# Side-chain replacements in a minibinder for a Xanthobacter DUF2249 protein

The target, a DUF2249 domain-containing protein from Xanthobacter: MQLLLPDPIDVREIPARIRHVTNLSILDQLKPGEAVRIVNGHDPLPLRLQMEAVHGAAFSWTYVEQGPEVWQIEIGRLGAAGSGSDPGDTGDLPPGPSCTCGGH

The starting binder, 67 residues long: PSEEEEKEIDRFFDEMAPYLYKHMPAKTAKKLIRIYRFMAKRALKDGDIEKVKKLLELFKIIAEGNA

Folding the sequences together gives this model.
């Protein structure tokens, strides 16, 4: 993952009324393989739930530090660069079911 | 993208910075300015003018505290 900033963003210092827009707009602009880090004084579960609701599995959520006083999370956009994250490989499906399951 | 367009982006963020400082500590405001400026310049370099406009509009809302 490539960080867009060298230092984490302290989300507690962002006013609550703009925190949602600020966080989601940054996440929306991440390209695959890019990440940002945030710092909070508690587990930022509301942000995590919002990220998962809007972006689903496209993003990763990794605890760099898990409290009790300092919580640091790395949020990254998954995809693209490294193929091979899926051990359950069913990848070469031709169009439609083309296996001859009845016949040798 | 032209050097003048990049300078206009920089001028926008320099102009908006005082508004953002009213709402948060300068340390955090500078981080937000840095990341949004980077994202806007990257979108400009990619030729995605609509994304540039979106980013600047969102940042103006954030800086003015109207979100």
């Amino acid at each position: 993952m490539q960080l867009l900033l060298p230092d984490p963003i302290d989300v507690r210092e962002i006013p609550a009324r703009i925190r949602h827009v600020t966080n989601l707009s940054i996440l929306d602009q991440l390209k695959p393989g890019e990440a940002v880090r945030i710092v909070n004084g508690h587990d930022p579960l509301p942000l995590r739930l919002q990220m998962e609701a809007v972006h689903g599995a496209a993003f990763s959520w990794t605890y760099v530090e898990q409290g009790p006083e300092v919580w640091q999370i790395e949020i990254g956009r998954l995809g693209a660069a490294g193929s091979g994250s899926d051990p359950g490989d069913t990848g070469d499906l031709p169009p439609g079911p083309s296996c001859t399951c009845g016949g040798h | 993208p032209s050097e003048e367009e990049e300078k206009e982006i920089d001028r926008f963020f320099d102009e908006m910075a005082p508004y953002l400082y009213k709402h948060m500590p300068a340390k955090t405001a500078k981080k937000l300015i840095r990341i949004y400026r980077f994202m806007a310049k990257r979108a400009l370099k990619d030729g995605d003018i609509e994304k540039v406009k979106k980013l600047l509009e969102l940042f103006k809302i954030i800086a003015e505290g109207n979100a």

The site combines a helical stretch of the target, including E13, R17, I18, V21, T22, S25, I26 and Q29, with nearby residues such as L4, L5, P8, I9, P15, K31 and E34. The binder meets it largely through its second helix.

All structures and outcomes here are computed, not measured at the bench. Each design is compared with the parent, the best design up to that point.

## F13I, M39Y and K54E

What do F13I, M39Y and K54E do together? Predicted affinity rises, and this design becomes the parent. In helix 2, Y39 keeps methionine's packing against target I26 and Q29, reaches L4, and hydrogen-bonds to the I26 backbone, while binder Y36 loses its contacts with target T22 and I26. Neither I13 nor E54 steadily touches the target, so tyrosine is the likeliest contributor, though it is not tested alone.

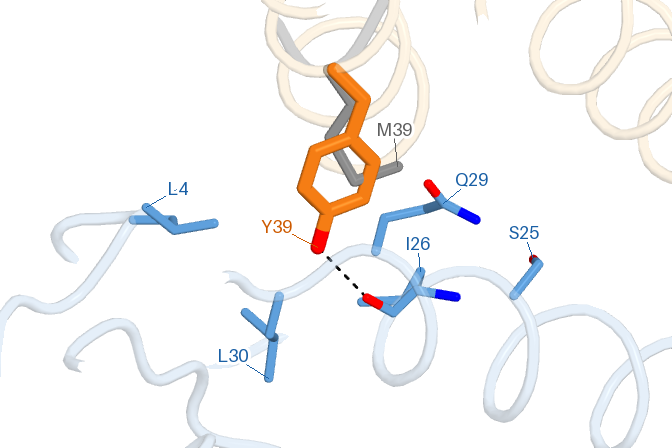
M39Y beside target L4, I26 and Q29, with the old side chain gray, the new one orange and the target blue. Each close-up shows one of several predicted models, with close polar atoms joined by dashes; the description keeps to bonds found in a majority of the models.

## P25L, K51A and I62F

How does the binder take P25L, K51A and I62F? It is far less likely to bind, by the model, and has no reliable placement. In the parent, loop residue P25 rests on target E13, K51 grazes Q29, and I62 in helix 3 packs against T22. A looser loop or a crowding ring could be responsible.

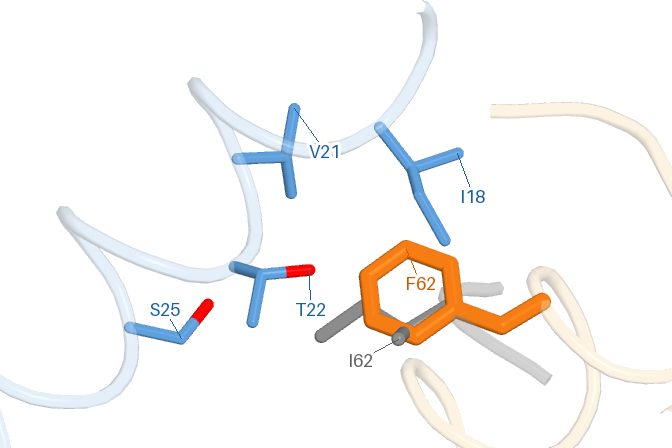
I62F near target I18, V21, T22 and S25.

## I35Y and A67V

Suppose we make I35Y and A67V: what follows? Predicted affinity falls steeply, and the binding arrangement becomes uncertain. The parent's I35 lies against target L4, L5 and I26, and its terminal A67 against I18 and V21. Both replacements add bulk, which these hydrophobic surfaces may not accommodate.

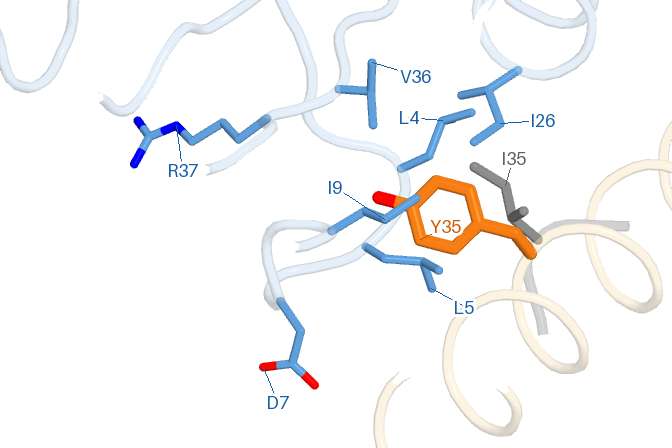
I35Y among target L4, L5, I9 and I26.

## Y36Q

What about Y36Q alone? It is predicted to destabilize the complex greatly. Tyrosine hydrogen-bonds to target S25, whereas glutamine only brushes S25 and Q29, and neighboring binder I35 loses target I26. A flexible amide apparently cannot fill the ring's place in helix 2.

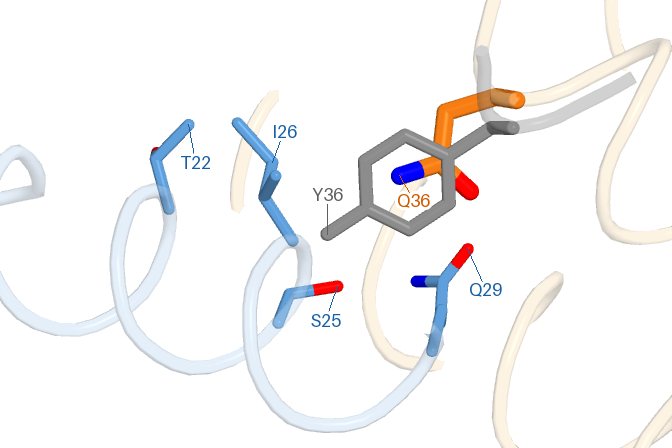
Y36Q beside target T22, S25, I26 and Q29.

## F38L

Does F38L make a difference? Predicted affinity is essentially unchanged, and the parent stays. Leucine packs against target L4 as phenylalanine does, with some reshuffling of contacts elsewhere. A hydrophobic side chain seems sufficient at this helix 2 position, aromatic or not.

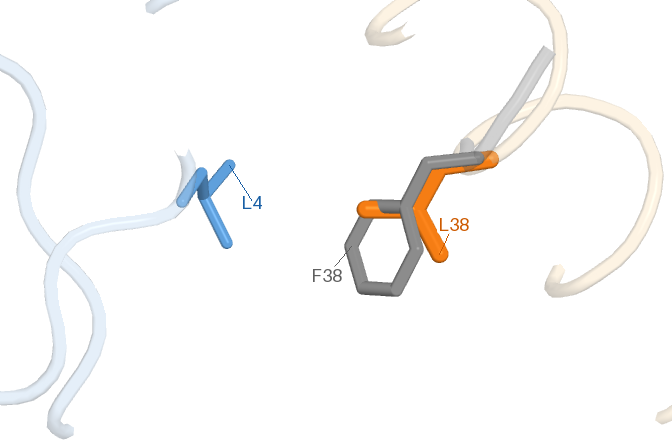
F38L next to target L4.

## Y39W, R42K and L55V

Where do Y39W, R42K and L55V take us? To a design much less likely to bind, by the model. W39 gains target L30 and a hydrogen bond to E34 but gives up the bond to the I26 backbone. K42 keeps the salt bridge to target E34 without arginine's bond to the Q29 backbone, and the shorter V55 scarcely reaches Q29. The new contacts may not repay these losses.

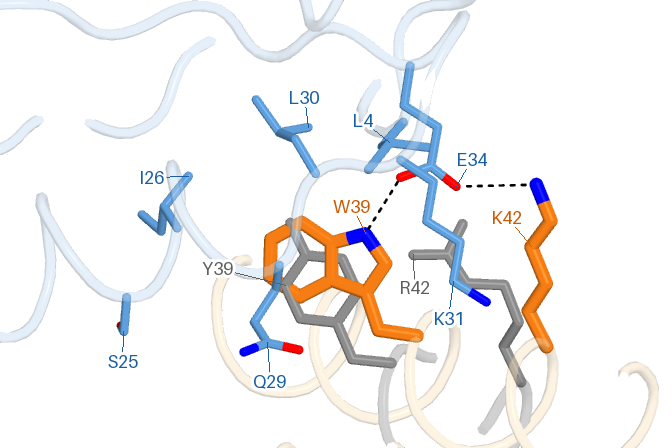
Y39W and R42K around target I26, Q29, K31 and E34.

## L32W, I35A and R42Y

What comes of combining L32W, I35A and R42Y? Predicted affinity drops sharply, leaving no trustworthy pose. All three sit in helix 2. Tryptophan may crowd the space leucine fills against target I9 and T22, alanine removes most of a hydrophobic contact surface, and tyrosine has no positive charge for target E34.

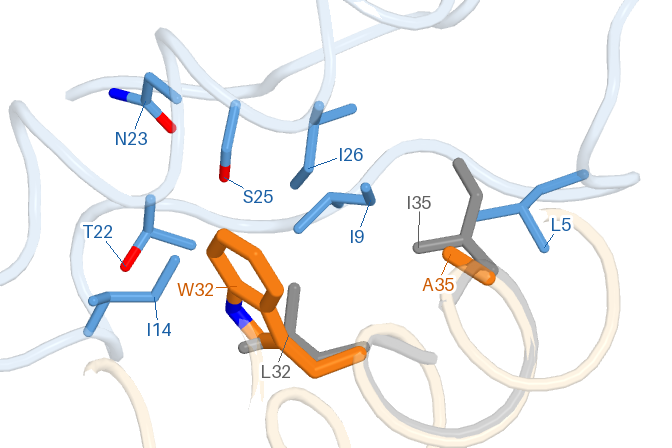
L32W and I35A laid onto the parent's pose, near target L5, I9, T22 and I26.

## H23Q

How does H23Q, in helix 1, fare? It is predicted to stabilize the complex and is carried forward. Glutamine keeps histidine's packing on target P15 and adds a hydrogen bond to R17, although binder I35 loses target L5. The amide oxygen is a natural acceptor for arginine, which may explain the gain.

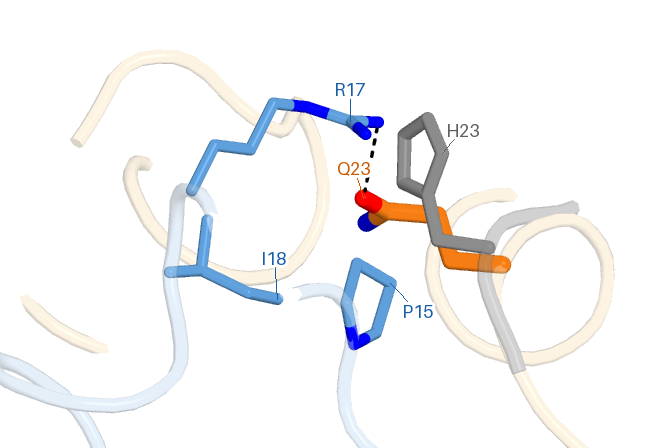
H23Q beside target P15, R17 and I18.

## L55Y

What happens with L55Y in helix 3? Predicted affinity falls. Tyrosine packs on target Q29, as leucine does, and also hydrogen-bonds to it, so the contacts do not explain the result. An extra hydrogen bond is no guarantee of improvement.

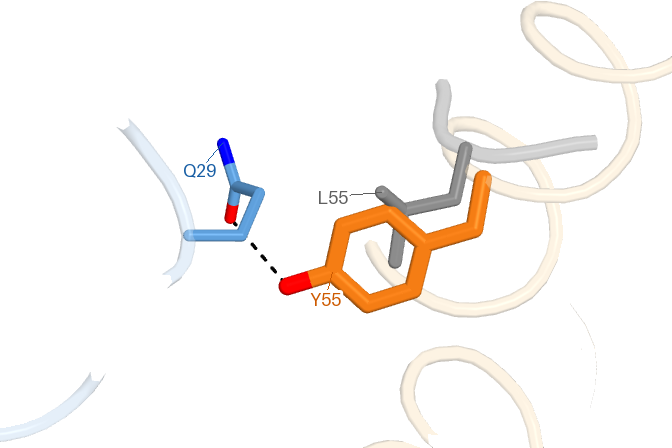
L55Y next to target Q29.

## M24Q and R42K

How do M24Q and R42K behave as a pair? The binder is far less likely to bind, by the model, and its position is unresolved. The parent's M24, in a loop, rests on target P15, and a polar amide may suit that ring less well. Arginine 42 of the binder changes too, so the effects cannot be separated.

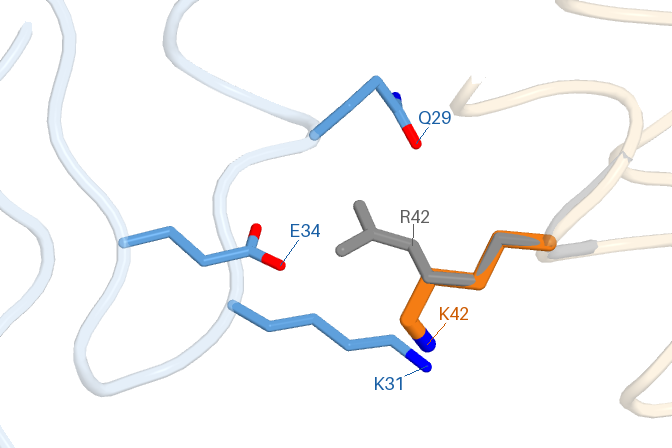
R42K laid onto the parent's pose, with target Q29, K31 and E34.

## R42K

And R42K by itself? It is predicted to destabilize the complex severely. Lysine still packs on target K31 and pairs with E34, but the hydrogen bond to the Q29 backbone disappears. Binder I35 and F38 also lose target L4, and new contacts elsewhere fail to compensate. Charge alone is evidently insufficient: arginine's broad guanidinium group probably matters because it can engage a carboxylate and a backbone carbonyl at once.

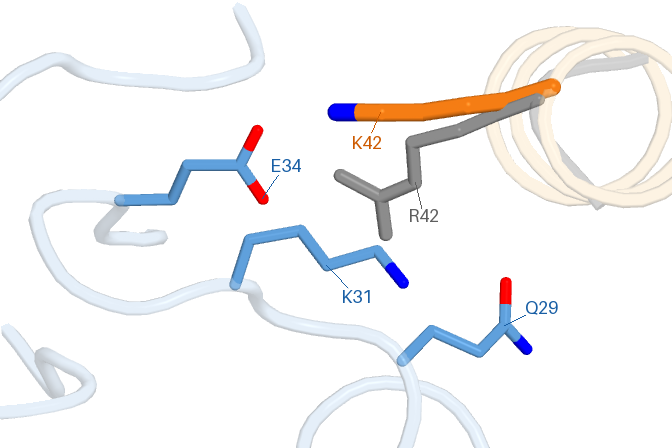
R42K beside target Q29, K31 and E34.

## K31R

What does the reverse exchange, K31R, do in the binder's helix 2? Predicted affinity declines. Both side chains hydrogen-bond to the target P8 backbone, but lysine lies along L5 and I9, while arginine packs on D7 instead. Lysine's slender carbon chain appears to suit that hydrophobic patch better.

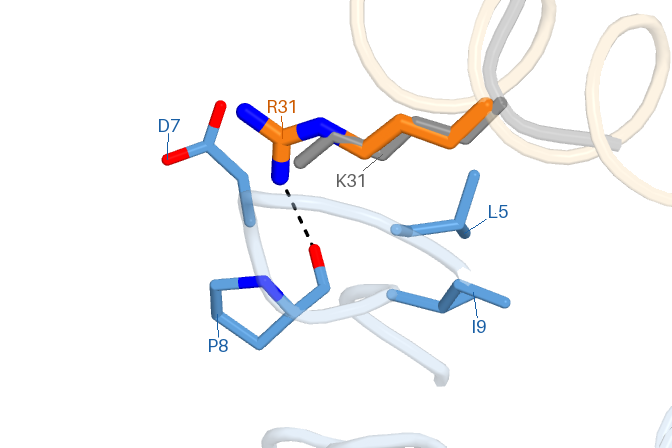
Binder K31R among target L5, D7, P8 and I9.

## L32M and I62L

What is the effect of L32M with I62L? The design is much less likely to bind, by the model. M32 keeps target I9 but trades T22 for I26, and L62 keeps T22 but trades V21 for I18. Both remain hydrophobic, so shape may be what counts, though we cannot say at which position.

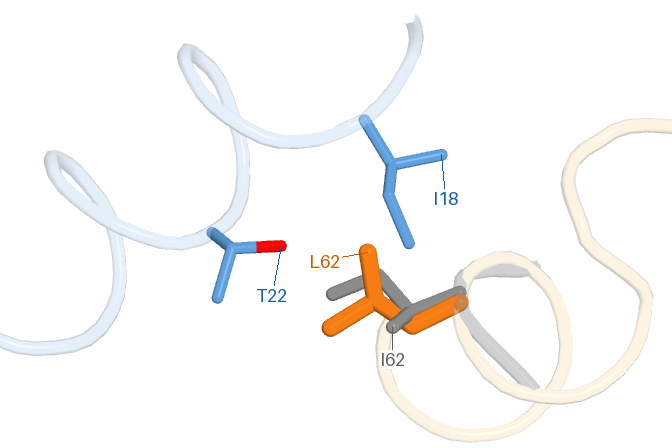
I62L near target I18 and T22, with the old binder laid onto the new pose.

## Y36F and K51T

What do Y36F and K51T bring? Predicted affinity rises, and both enter the parent. F36 packs against target S25 where tyrosine made a hydrogen bond, and T51, like lysine, only skims Q29. Set beside Y36Q, this suggests that the ring matters more than its hydroxyl, although the gain belongs to the pair.

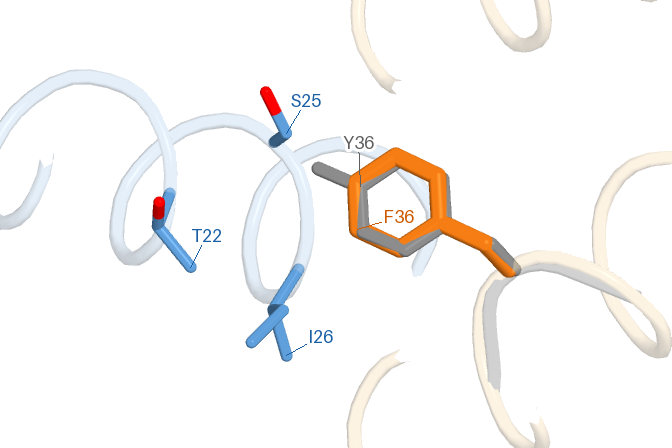
Y36F beside target T22, S25 and I26.

## T28A, I62F and N66Y

How about T28A, I62F and N66Y? They are predicted to destabilize the complex heavily, with no dependable pose. Alanine cannot make threonine's hydrogen bond to target E13, and phenylalanine again replaces the isoleucine on T22. Binder N66 has no lasting target contact to lose. Any of the three could contribute.

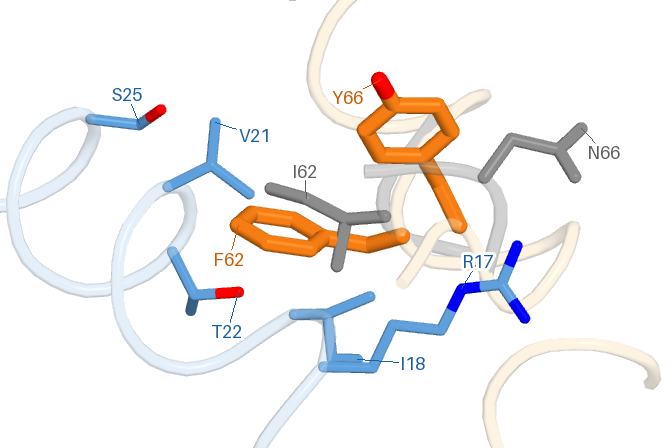
I62F and N66Y laid onto the parent's pose, near target R17, I18, V21 and T22.

## M24Q, R42G and I62R

What should we expect from M24Q, R42G and I62R? Predicted affinity plunges, and no clear arrangement emerges. Binder M24 now touches the target only lightly. The likelier costs are glycine, which removes arginine's bonds to target Q29 and E34, and a charge where isoleucine packs on T22.

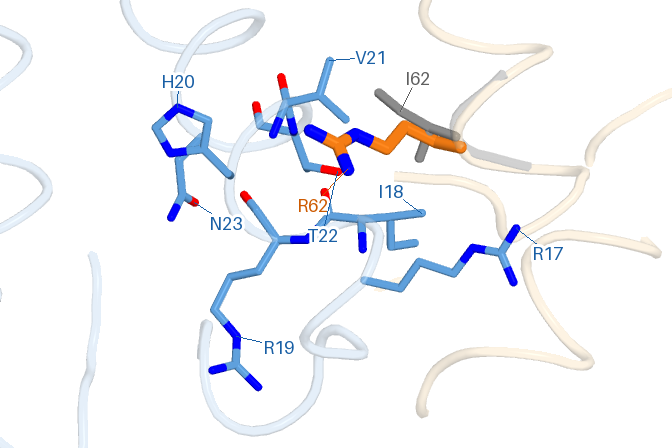
I62R laid onto the parent's pose, among target R17, I18, V21 and T22.

## D46Q

What changes with D46Q in helix 2? The design is about as likely to bind, by the model, so D46 stays. Aspartate forms a salt bridge with target K31, which glutamine hardly reaches. Binder R42 also no longer lies close to that lysine's like charge, perhaps offsetting the loss.

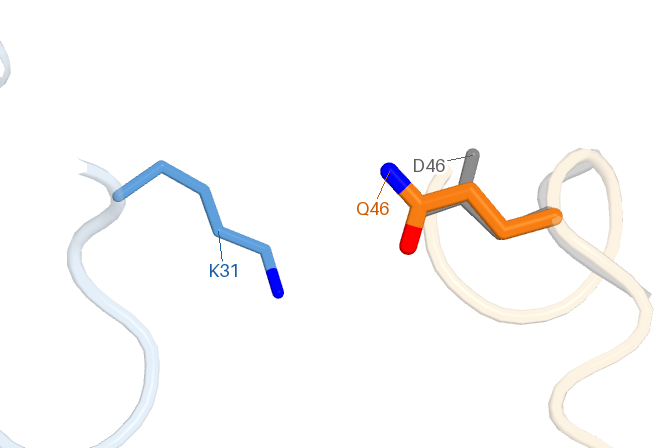
D46Q next to target K31.

## K31S, F38Y and Y39H

How do K31S, F38Y and Y39H work out? Predicted affinity falls a long way. Binder S31 loses the bond to the target P8 backbone and barely reaches L5 and I9. Y38 and H39 gain hydrogen bonds to target E34, and H39 to Q29, but H39 leaves L4 and I26. Polar contacts seem a poor trade for the lost packing.

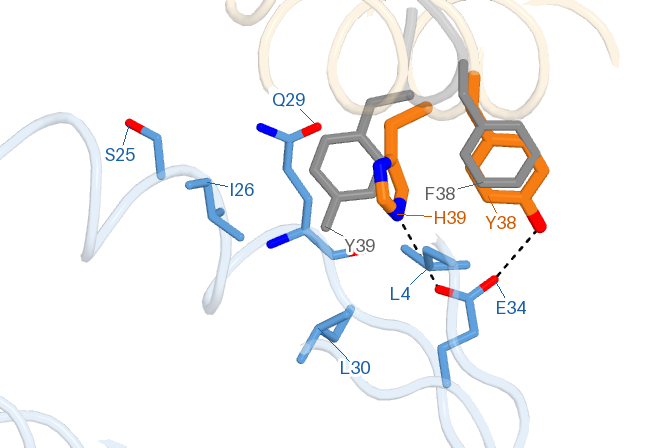
Y39H and F38Y around target L4, I26, Q29 and E34.

## K31E, R34K and R42K

What results from K31E, R34K and R42K? The binder is far less likely to bind, by the model, with no credible placement. Glutamate cannot donate lysine's hydrogen bond to the target P8 backbone, and R34K alters a side chain resting on target L5. R42K is costly even alone, so we learn little about the other two.

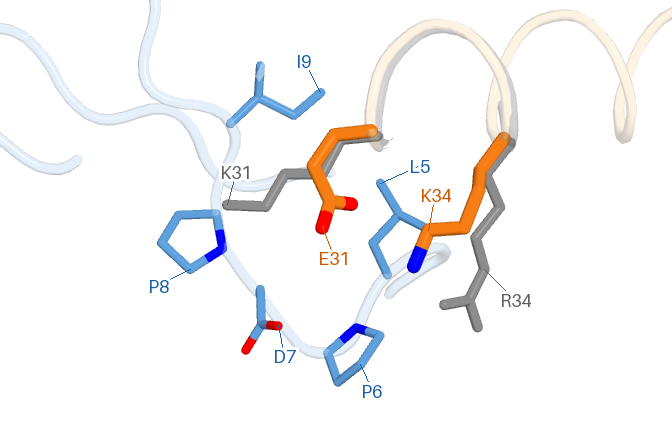
Binder K31E and R34K near target L5, P6, D7, P8 and I9.

## What the target wants

The best design carries F13I, H23Q, Y36F, M39Y, K51T and K54E. Its modelled interface is confident, and its predicted affinity is far above that of the start.

Its sequence: PSEEEEKEIDRFIDEMAPYLYKQMPAKTAKKLIRIFRFYAKRALKDGDIETVKELLELFKIIAEGNA

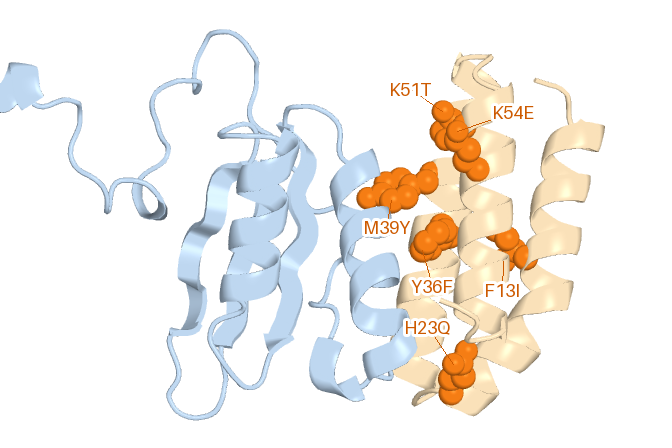
The whole final complex, with the target pale blue, the binder pale orange and side chains that differ from the start as orange spheres.

The predictions favor a binder whose second helix carries the interface. They favor arginine at 42 for target E34 and the Q29 backbone, lysine at 31 for L5, I9 and the P8 backbone, and a ring at 36 against S25. Glutamine is preferred to histidine at 23, beside target P15, although its bond to R17 does not persist in the final model. Tyrosine at 39, spanning target L4, I26 and Q29, has support only from combined replacements.

The predictions also favor keeping binder L32, I35 and I62 on the target's I9, L4, I26 and T22, although none is varied alone. Position 38 tolerates leucine, and the salt bridge from 46 appears dispensable. They argue against exchanging lysine and arginine at 31 or 42, glutamine at 36, tyrosine at 55, and giving up close packing to gain hydrogen bonds.